Fitting a nanobody to a mycobacterial regulator of polyketide synthase expression

A surface that mixes charged and nonpolar groups poses a difficult chemical problem: a binder must cover the greasy patches while giving each polar group it buries a substitute for water. The site on this regulator of polyketide synthase expression from Mycobacteriaceae was such a surface, with tyrosines and aliphatic side chains among arginines and carboxylates. All structures here were modelled, and every effect on binding is a prediction drawn from them, not a measurement.

Target sequence: MLGKAYGPDRLHDLVHPGIVGLIEQRRDDLLRTLETYLANGGDVRRTSEELFLHRSTLYYRLEKLTEAVGGDLSDGETRFELMLSLRLARLAGLYHPDSTDV

Starting nanobody: DVQLVESGGGLVQPGGSLRLSCAASESIASIPLMAWYRQGPGEQRELVAVIIGESIPDYADSVKGRFTISRDNAKNMVYLLMSNLRPEDTAVYYCNRYNYEPWGQGTQVTVSS

In silico complex, binder last:
Amino acid sequence: MLGKAYGPDRLHDLVHPGIVGLIEQRRDDLLRTLETYLANGGDVRRTSEELFLHRSTLYYRLEKLTEAVGGDLSDGETRFELMLSLRLARLAGLYHPDSTDV
Amino acid sequence: DVQLVESGGGLVQPGGSLRLSCAASESIASIPLMAWYRQGPGEQRELVAVIIGESIPDYADSVKGRFTISRDNAKNMVYLLMSNLRPEDTAVYYCNRYNYEPWGQGTQVTVSS
Repeated sequence: MLGKAYGPDRLHDLVHPGIVGLIEQRRDDLLRTLETYLANGGDVRRTSEELFLHRSTLYYRLEKLTEAVGGDLSDGETRFELMLSLRLARLAGLYHPDSTDV
Repeated sequence: DVQLVESGGGLVQPGGSLRLSCAASESIASIPLMAWYRQGPGEQRELVAVIIGESIPDYADSVKGRFTISRDNAKNMVYLLMSNLRPEDTAVYYCNRYNYEPWGQGTQVTVSS
């Protein structure tokens, strides 16, 4: 675990600003949703099933995620940058995508 | 507010095809989710298709494999290509941003012999 000396302040320049914002707002629900969605290649049905969400809840969260990111979640470069940011945040202990919390 | 006008509906025989269009009064490039809904006679309005960003669609099970949603942000247009139409697809079709009111007039699709 990166400890106190290497927390969010050190990763701020390396992590996508939208992800930083979601971390600061403690929106682990949206972060987990985004990571699952990206891992499933944008497959809404599979994502909603894995998260135990109705499709309408997933659509709402994707709308919020798009606003937070400021970009197109269907764009390949955007998806890569976001997934990299999520992995860095997880390694730094700033975000916990434990599926048992669903 | 963005005004959305649906068009392209009509009378078509079973198995036929139709393309619906949705023209926006302003740029839709920043709108994350655009959708088509429909309301059949005596039925509640139901979601038919969503397009996430420019290229990722999702469909109701009843139309999957037969309908294709797309959007053209440069032209401020959203489309629904309907193939292999069935009588149960008869409805007024509405275009809107996901989870937004108010609704437009819609465009009538009637599938009958």

Residues are numbered sequentially along each chain, not by an antibody scheme, and both chains have a Y59. Replacements were made only in the binder, and each mutant was built from, and compared with, the best design so far.

The first mutant was G53F/Y98H. G53, in CDR2, only grazed target D72 and S74, while Y98, in CDR3, packed on target Y59 and hydrogen-bonded to the backbone of target S56. Once these replacements were made, the predicted interaction was undermined. The mutant had no reliable bound structure, and neither the added bulk nor the smaller, more polar ring could be singled out.

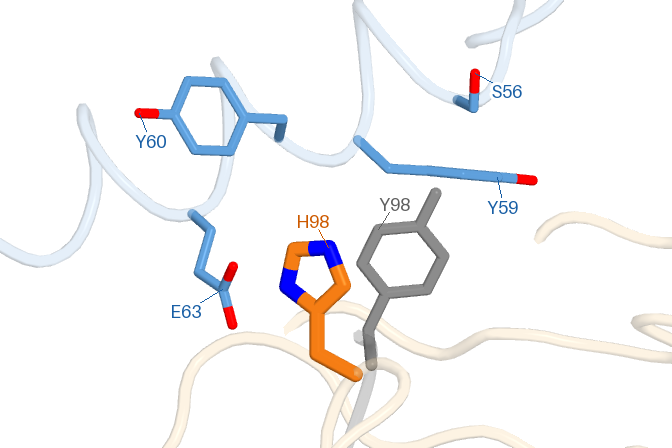
Y98H overlaid on the earlier pose near target S56 and Y59, with the old side chain gray, the new one orange and target residues blue. Here and below, any dashes link polar atoms that lie close in one sampled model; the text goes by what most predictions agree on, which may be fewer bonds.

V50Y/I52L/Y98Q altered Y98 and CDR2. V50 packed on target Y59, and I52 lay at the edge of contact with target Y37, V44, L62 and S74. The computed verdict was that binding worsened, with no dependable placement on the target. Changing V50 and Y98 together may have disturbed the fit around the target tyrosine.

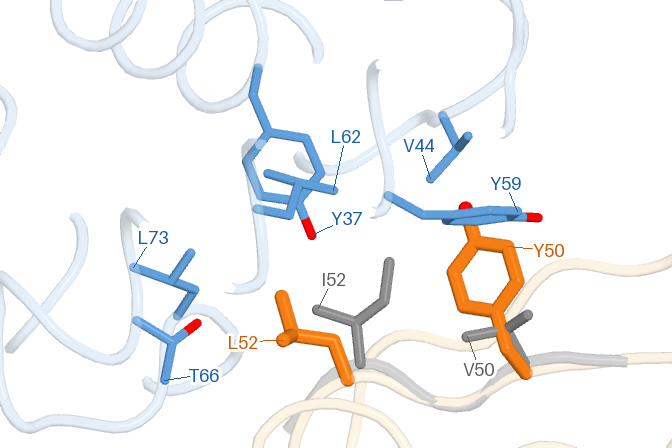
V50Y and I52L overlaid on the earlier pose, near target Y37, V44, Y59 and L62.

V50H/I52D/Y98F revisited the residues that flanked target Y59 and bordered the nonpolar patch around target L62. In the model, these replacements appeared to impair binding, and the complex was uncertain. A carboxylate is costly to bury among hydrocarbon groups, which made D52 a plausible but unproven cause.

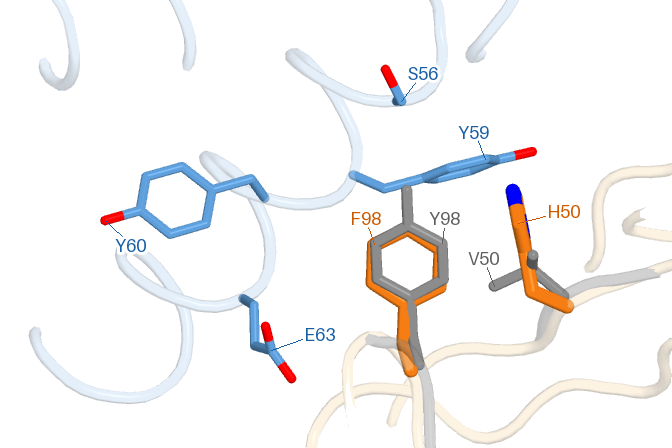
V50H and Y98F overlaid on the earlier pose, near target S56, Y59 and E63.

P32S/I52L/Y98F combined changes at the same I52 and Y98 with replacement of a CDR1 proline that rested on target E63 and T66. For this mutant, predicted binding deteriorated. No trustworthy pose emerged to distinguish the effect of a looser CDR1 from those of the other changes.

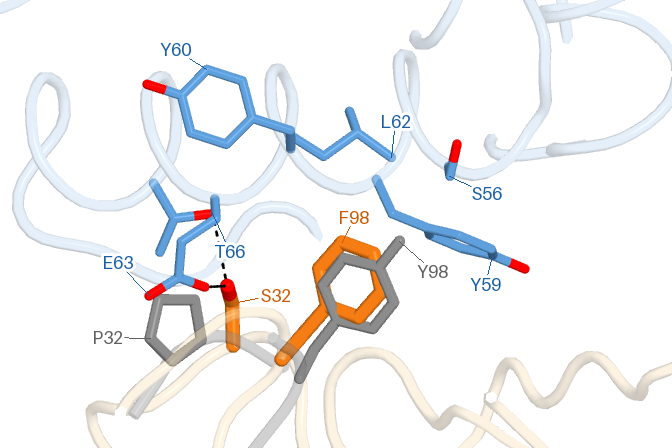
P32S and Y98F, with target S56, Y59, E63 and T66.

I52K/I56T/Y59E lay entirely in CDR2. Besides the lightly engaged I52, it replaced I56, which packed on target S74, and binder Y59, whose backbone hydrogen-bonded to target R55. As a result, expected affinity decreased, and the binder could not be placed with confidence. Exchanging so much hydrophobic surface for polar and charged groups may have been costly.

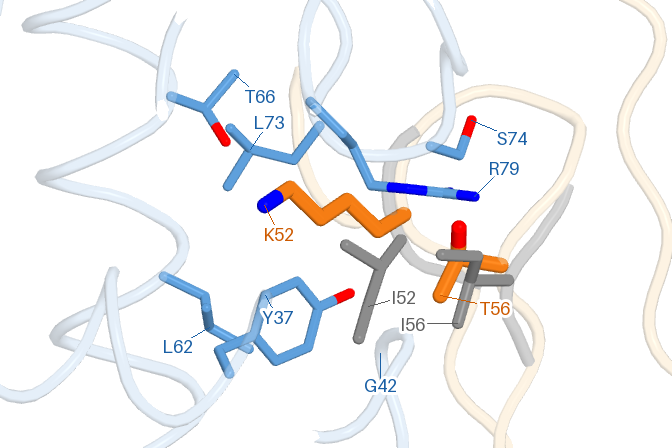
I52K and I56T overlaid on the earlier pose, near target Y37, L62, L73 and S74.

I31S changed a single CDR1 residue that had no persistent contact with the target. Once it was made, the modelled interaction weakened and the pose became unreliable. The contacts did not explain this, although an indirect effect on loop shape was possible.

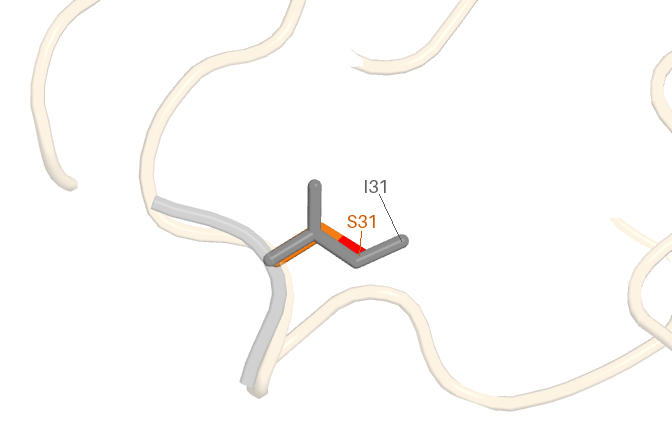
I31S, with no target residue close enough to be drawn.

L33G/E54D/Y98I reached all three CDRs. L33 packed on target Y59 and E63, the backbone of E54 hydrogen-bonded to target D72 and S74 while its charge lay near that of D72, and Y98 met target S56 and Y59. The predicted verdict was weaker binding, without a credible complex. Added flexibility from glycine or loss of the aromatic ring could have contributed.

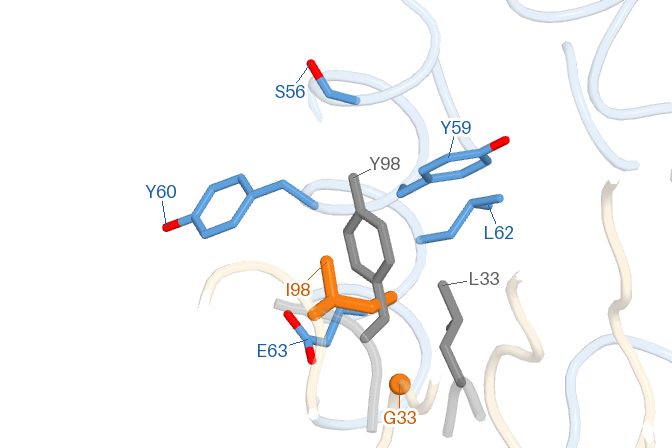
L33G and Y98I, with target S56, Y59, L62 and E63.

I52Y/Y59P/Y98L replaced I52 at the edge of the nonpolar patch, binder Y59 beside target R55, and Y98 against target Y59. The combination appeared to impair modelled binding and gave no well-defined pose. Crowding by the new tyrosine, backbone strain from proline and loss of the ring at 98 were all candidate causes.

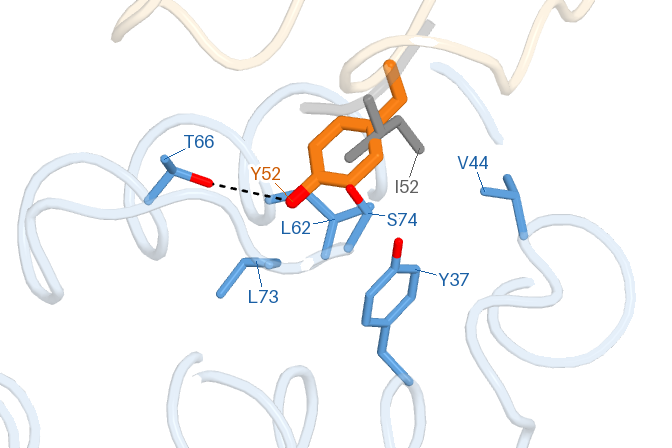
I52Y, with target Y37, V44, L62 and L73.

Y98F removed just the hydroxyl from the CDR3 residue that contacted target S56 and Y59. For this mutant, predicted binding persisted essentially unchanged. F98 lost the hydrogen bond but still packed on target Y59, suggesting that the hydroxyl was dispensable and that earlier mutants containing Y98F had suffered from their other replacements. The starting nanobody remained the best design so far.

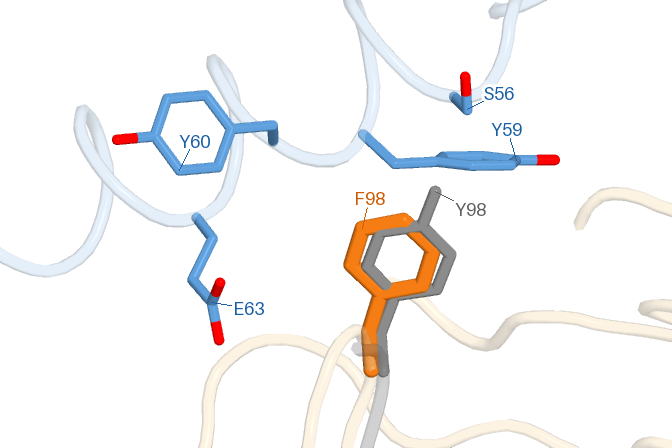
Y98F, with target S56, Y59, Y60 and E63.

L33P put proline in place of the CDR1 leucine that packed on target Y59 and E63. As a result, predicted affinity increased, and the replacement was carried forward. P33 had no steady contact of its own, but the binder shifted. Its P32 left target E63 and T66, its framework L47 left target Y59, and its I52 settled against target Y59, L62 and E63. The benefit probably came from this reseating, which put a hydrophobic side chain to fuller use.

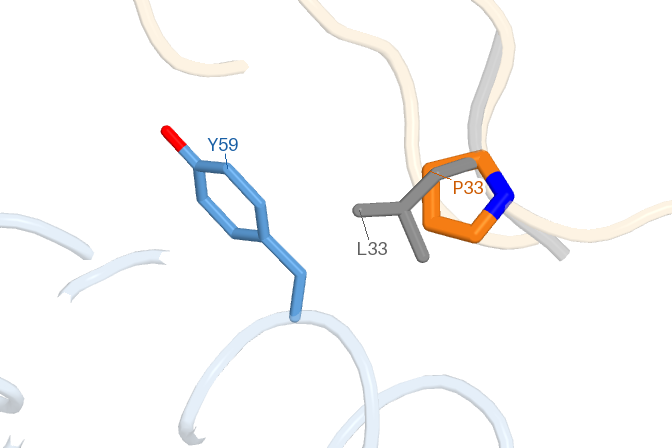
L33P beside target Y59, with the old binder overlaid on the new pose.

I31S/P32K followed in the same loop, where I31 now brushed target E63 and P32 had no lasting partner. Once the pair was introduced, the computed interaction was strengthened, and both replacements were kept. S31 packed on target T66 and E67 and hydrogen-bonded to E67, while K32 formed a salt bridge with target E63. Elsewhere, the backbone of binder S55 gained a hydrogen bond to target S74, and I52 lost contact with E63. A hydroxyl and a positive charge plausibly suited this acidic helix. I31S had been unfavorable alone in the starting design, so its effect seemed to depend on context.

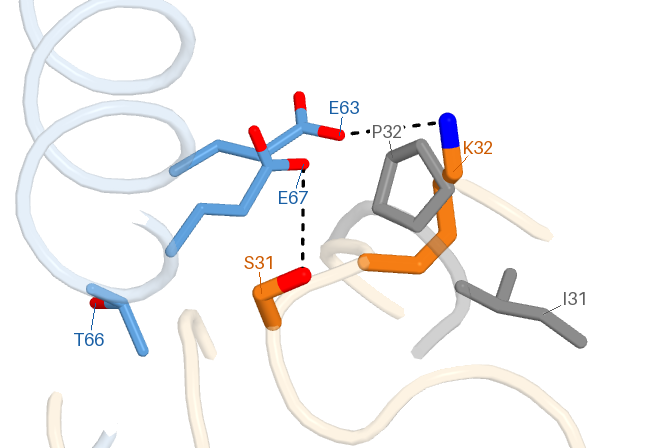
I31S and P32K near target E63, T66 and E67, with the old binder overlaid on the new pose.

S31D/D58E/Y98V replaced the serine bonded to target E67, the tyrosine packed on target S56 and Y59, and D58 of CDR2. That aspartate packed on target V44, R55 and Y59, forming a salt bridge with R55 and a hydrogen bond with Y59. The modelled verdict was much weaker binding, with no reliable complex. D31 may have repelled E67, and the longer E58 may have misplaced its carboxylate, but neither was tested separately.

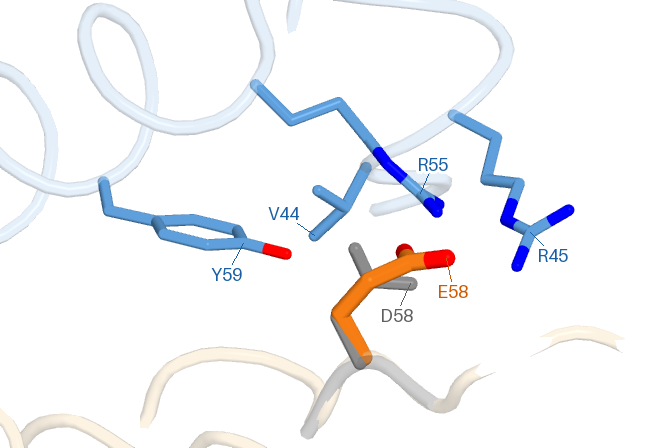
D58E overlaid on the earlier pose, near target V44, R45, R55 and Y59.

Y59L replaced the binder tyrosine that by now only skimmed target R45 and R55. It appeared to have little effect on predicted binding and was not kept. L59 still skimmed R45, and the backbone hydrogen bond from binder S55 to target S74 disappeared. This peripheral position seemed not to need a ring.

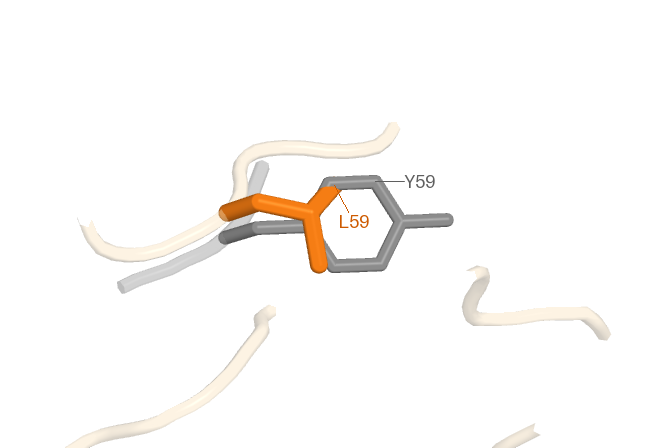
Y59L, with no target residue close enough to be drawn.

A29S/P57V/Y100E changed one residue in each CDR. A29 and Y100 had no steady target contacts, and P57 only grazed target V44. For this mutant, predicted binding improved, and it became the best design so far. The new residues were no more engaged than the old, and both the K32 salt bridge and the S55 backbone hydrogen bond were lost. The contacts therefore did not account for the gain.

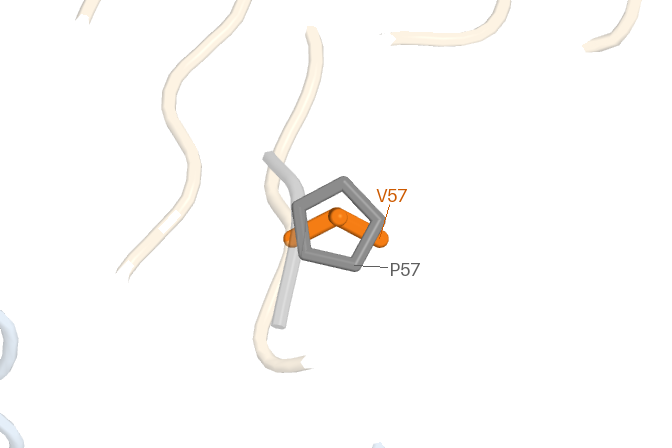
P57V, with no target residue close enough to be drawn.

K32R/G53T/I56S replaced K32 and G53, which lightly touched target E63 and T66 respectively, and I56, which now packed on target Y37 and L73. As a result, expected affinity fell sharply. R32 stayed marginal, T53 packed on target T66 and D72 and hydrogen-bonded to D72, and S56 hydrogen-bonded to target Y37. Binder S55 lost a hydrogen bond to target S74. The new polar contacts probably could not repay the lost hydrophobic packing at 56, although that change was not isolated.

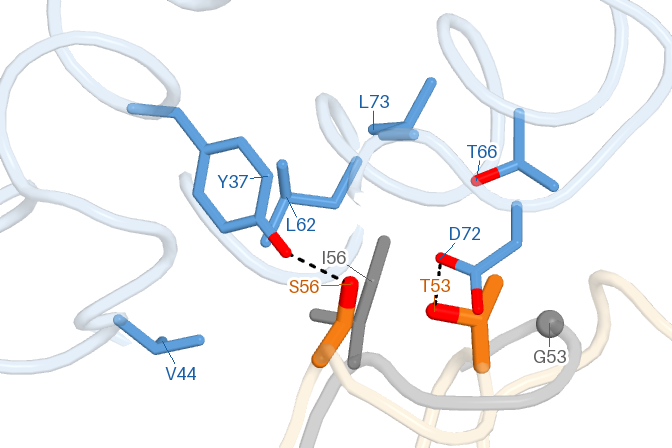
G53T and I56S, with target Y37, T66, D72 and L73.

I52L exchanged the isoleucine packed on target Y59, L62 and E63 for its isomer. Once it was made, the predicted interaction was severely undermined. L52 kept only its packing on Y59, and binder S55 lost a hydrogen bond to target D72. The isomers are alike in size and hydrophobicity, so the position of the branch probably determined the fit.

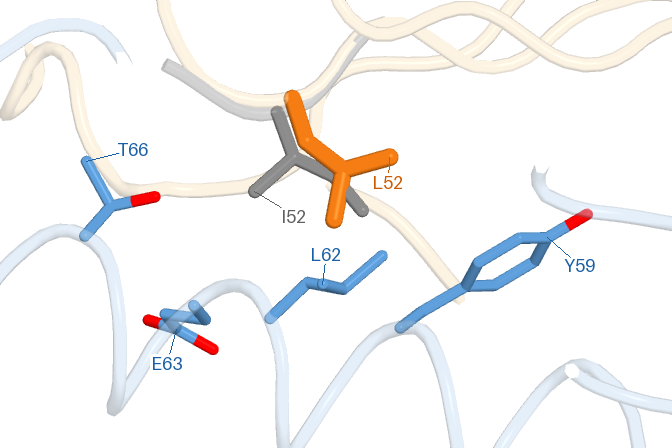
I52L, with target Y59, L62, E63 and T66.

P33L/I52F/I56V restored leucine in place of the proline now resting on target E63. It also enlarged I52, seated on target Y59, L62 and E63, and shortened I56, seated on target Y37 and L73. The computed verdict was far weaker binding, with no dependable pose. All the new side chains were nonpolar, which suggested that hydrophobicity could not substitute for shape.

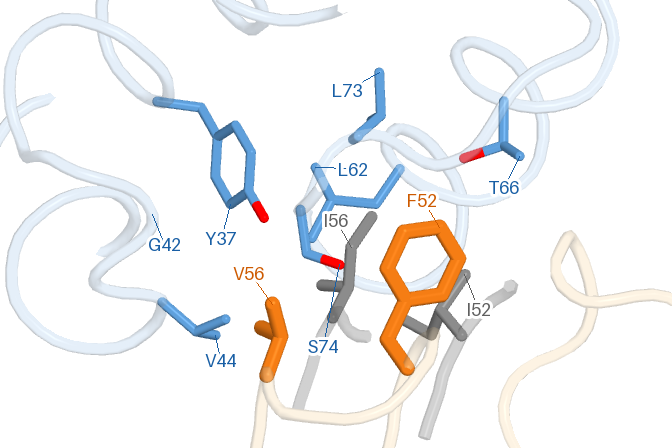
I52F and I56V, with target Y37, V44, L62 and L73.

S30P/G53H/E54T replaced S30, which had no steady contact, G53, which grazed target T66, and E54, which grazed target D72. The combination appeared to improve modelled binding and was kept. P30 remained out of contact, H53 packed on target T66, G71 and D72, and T54 hydrogen-bonded to D72. The salt bridge from binder K32 to target E63 returned, while binder S55 lost its hydrogen bond to target S74. Covering the target loop and exchanging a like charge for a hydroxyl were plausible benefits, but the credit could not be divided.

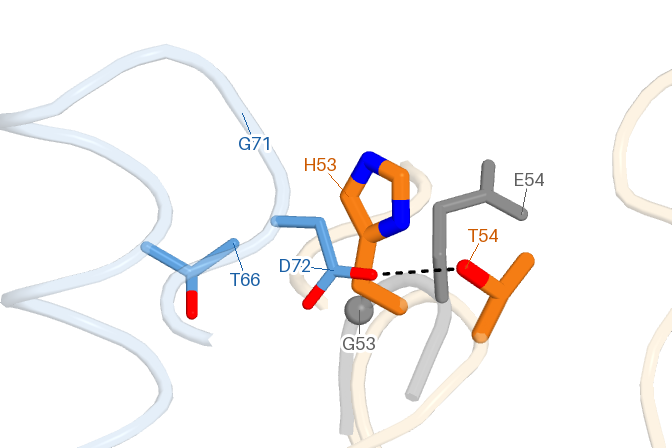
G53H and E54T, with target T66, G71 and D72.

This mutant was the best design overall, with a confidently modelled interface and predicted binding far better than at the start. It carried A29S/S30P/I31S/P32K/L33P/G53H/E54T/P57V/Y100E.

Final nanobody: DVQLVESGGGLVQPGGSLRLSCAASESISPSKPMAWYRQGPGEQRELVAVIIHTSIVDYADSVKGRFTISRDNAKNMVYLLMSNLRPEDTAVYYCNRYNEEPWGQGTQVTVSS

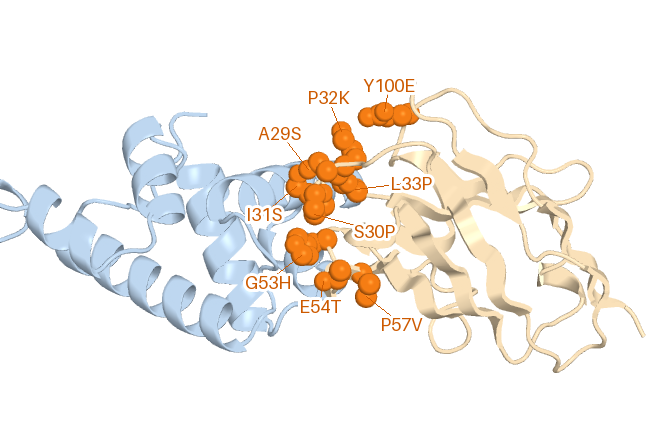
The whole final complex, with the target pale blue, the binder pale orange and side chains that differ from the start as orange spheres.

The predictions favored a closely fitted nonpolar center. Binder V50, I52 and Y98 surrounded target Y59, with I52 also reaching target L62, while binder I56 covered target Y37 and L73. The clearest preferences were for isoleucine at 52 and proline at 33, the latter apparently through its effect on the pose. At 98, either tyrosine or phenylalanine served when compared in the starting design.

Around this center, the models favored complementary polar groups, although these were never tested singly. Binder S31 and K32 faced the acidic helix bearing target E63 and E67. H53 covered the adjoining loop, T54 and S55 offered hydrogen bonds to target D72, and D58 and D61 paired with target R55 and R45 respectively. The predictions argued against reshaping I52 and, less directly, against shrinking I56, enlarging V50, lengthening D58, giving up the six-membered ring at 98, or placing acidic side chains beside the target's carboxylates.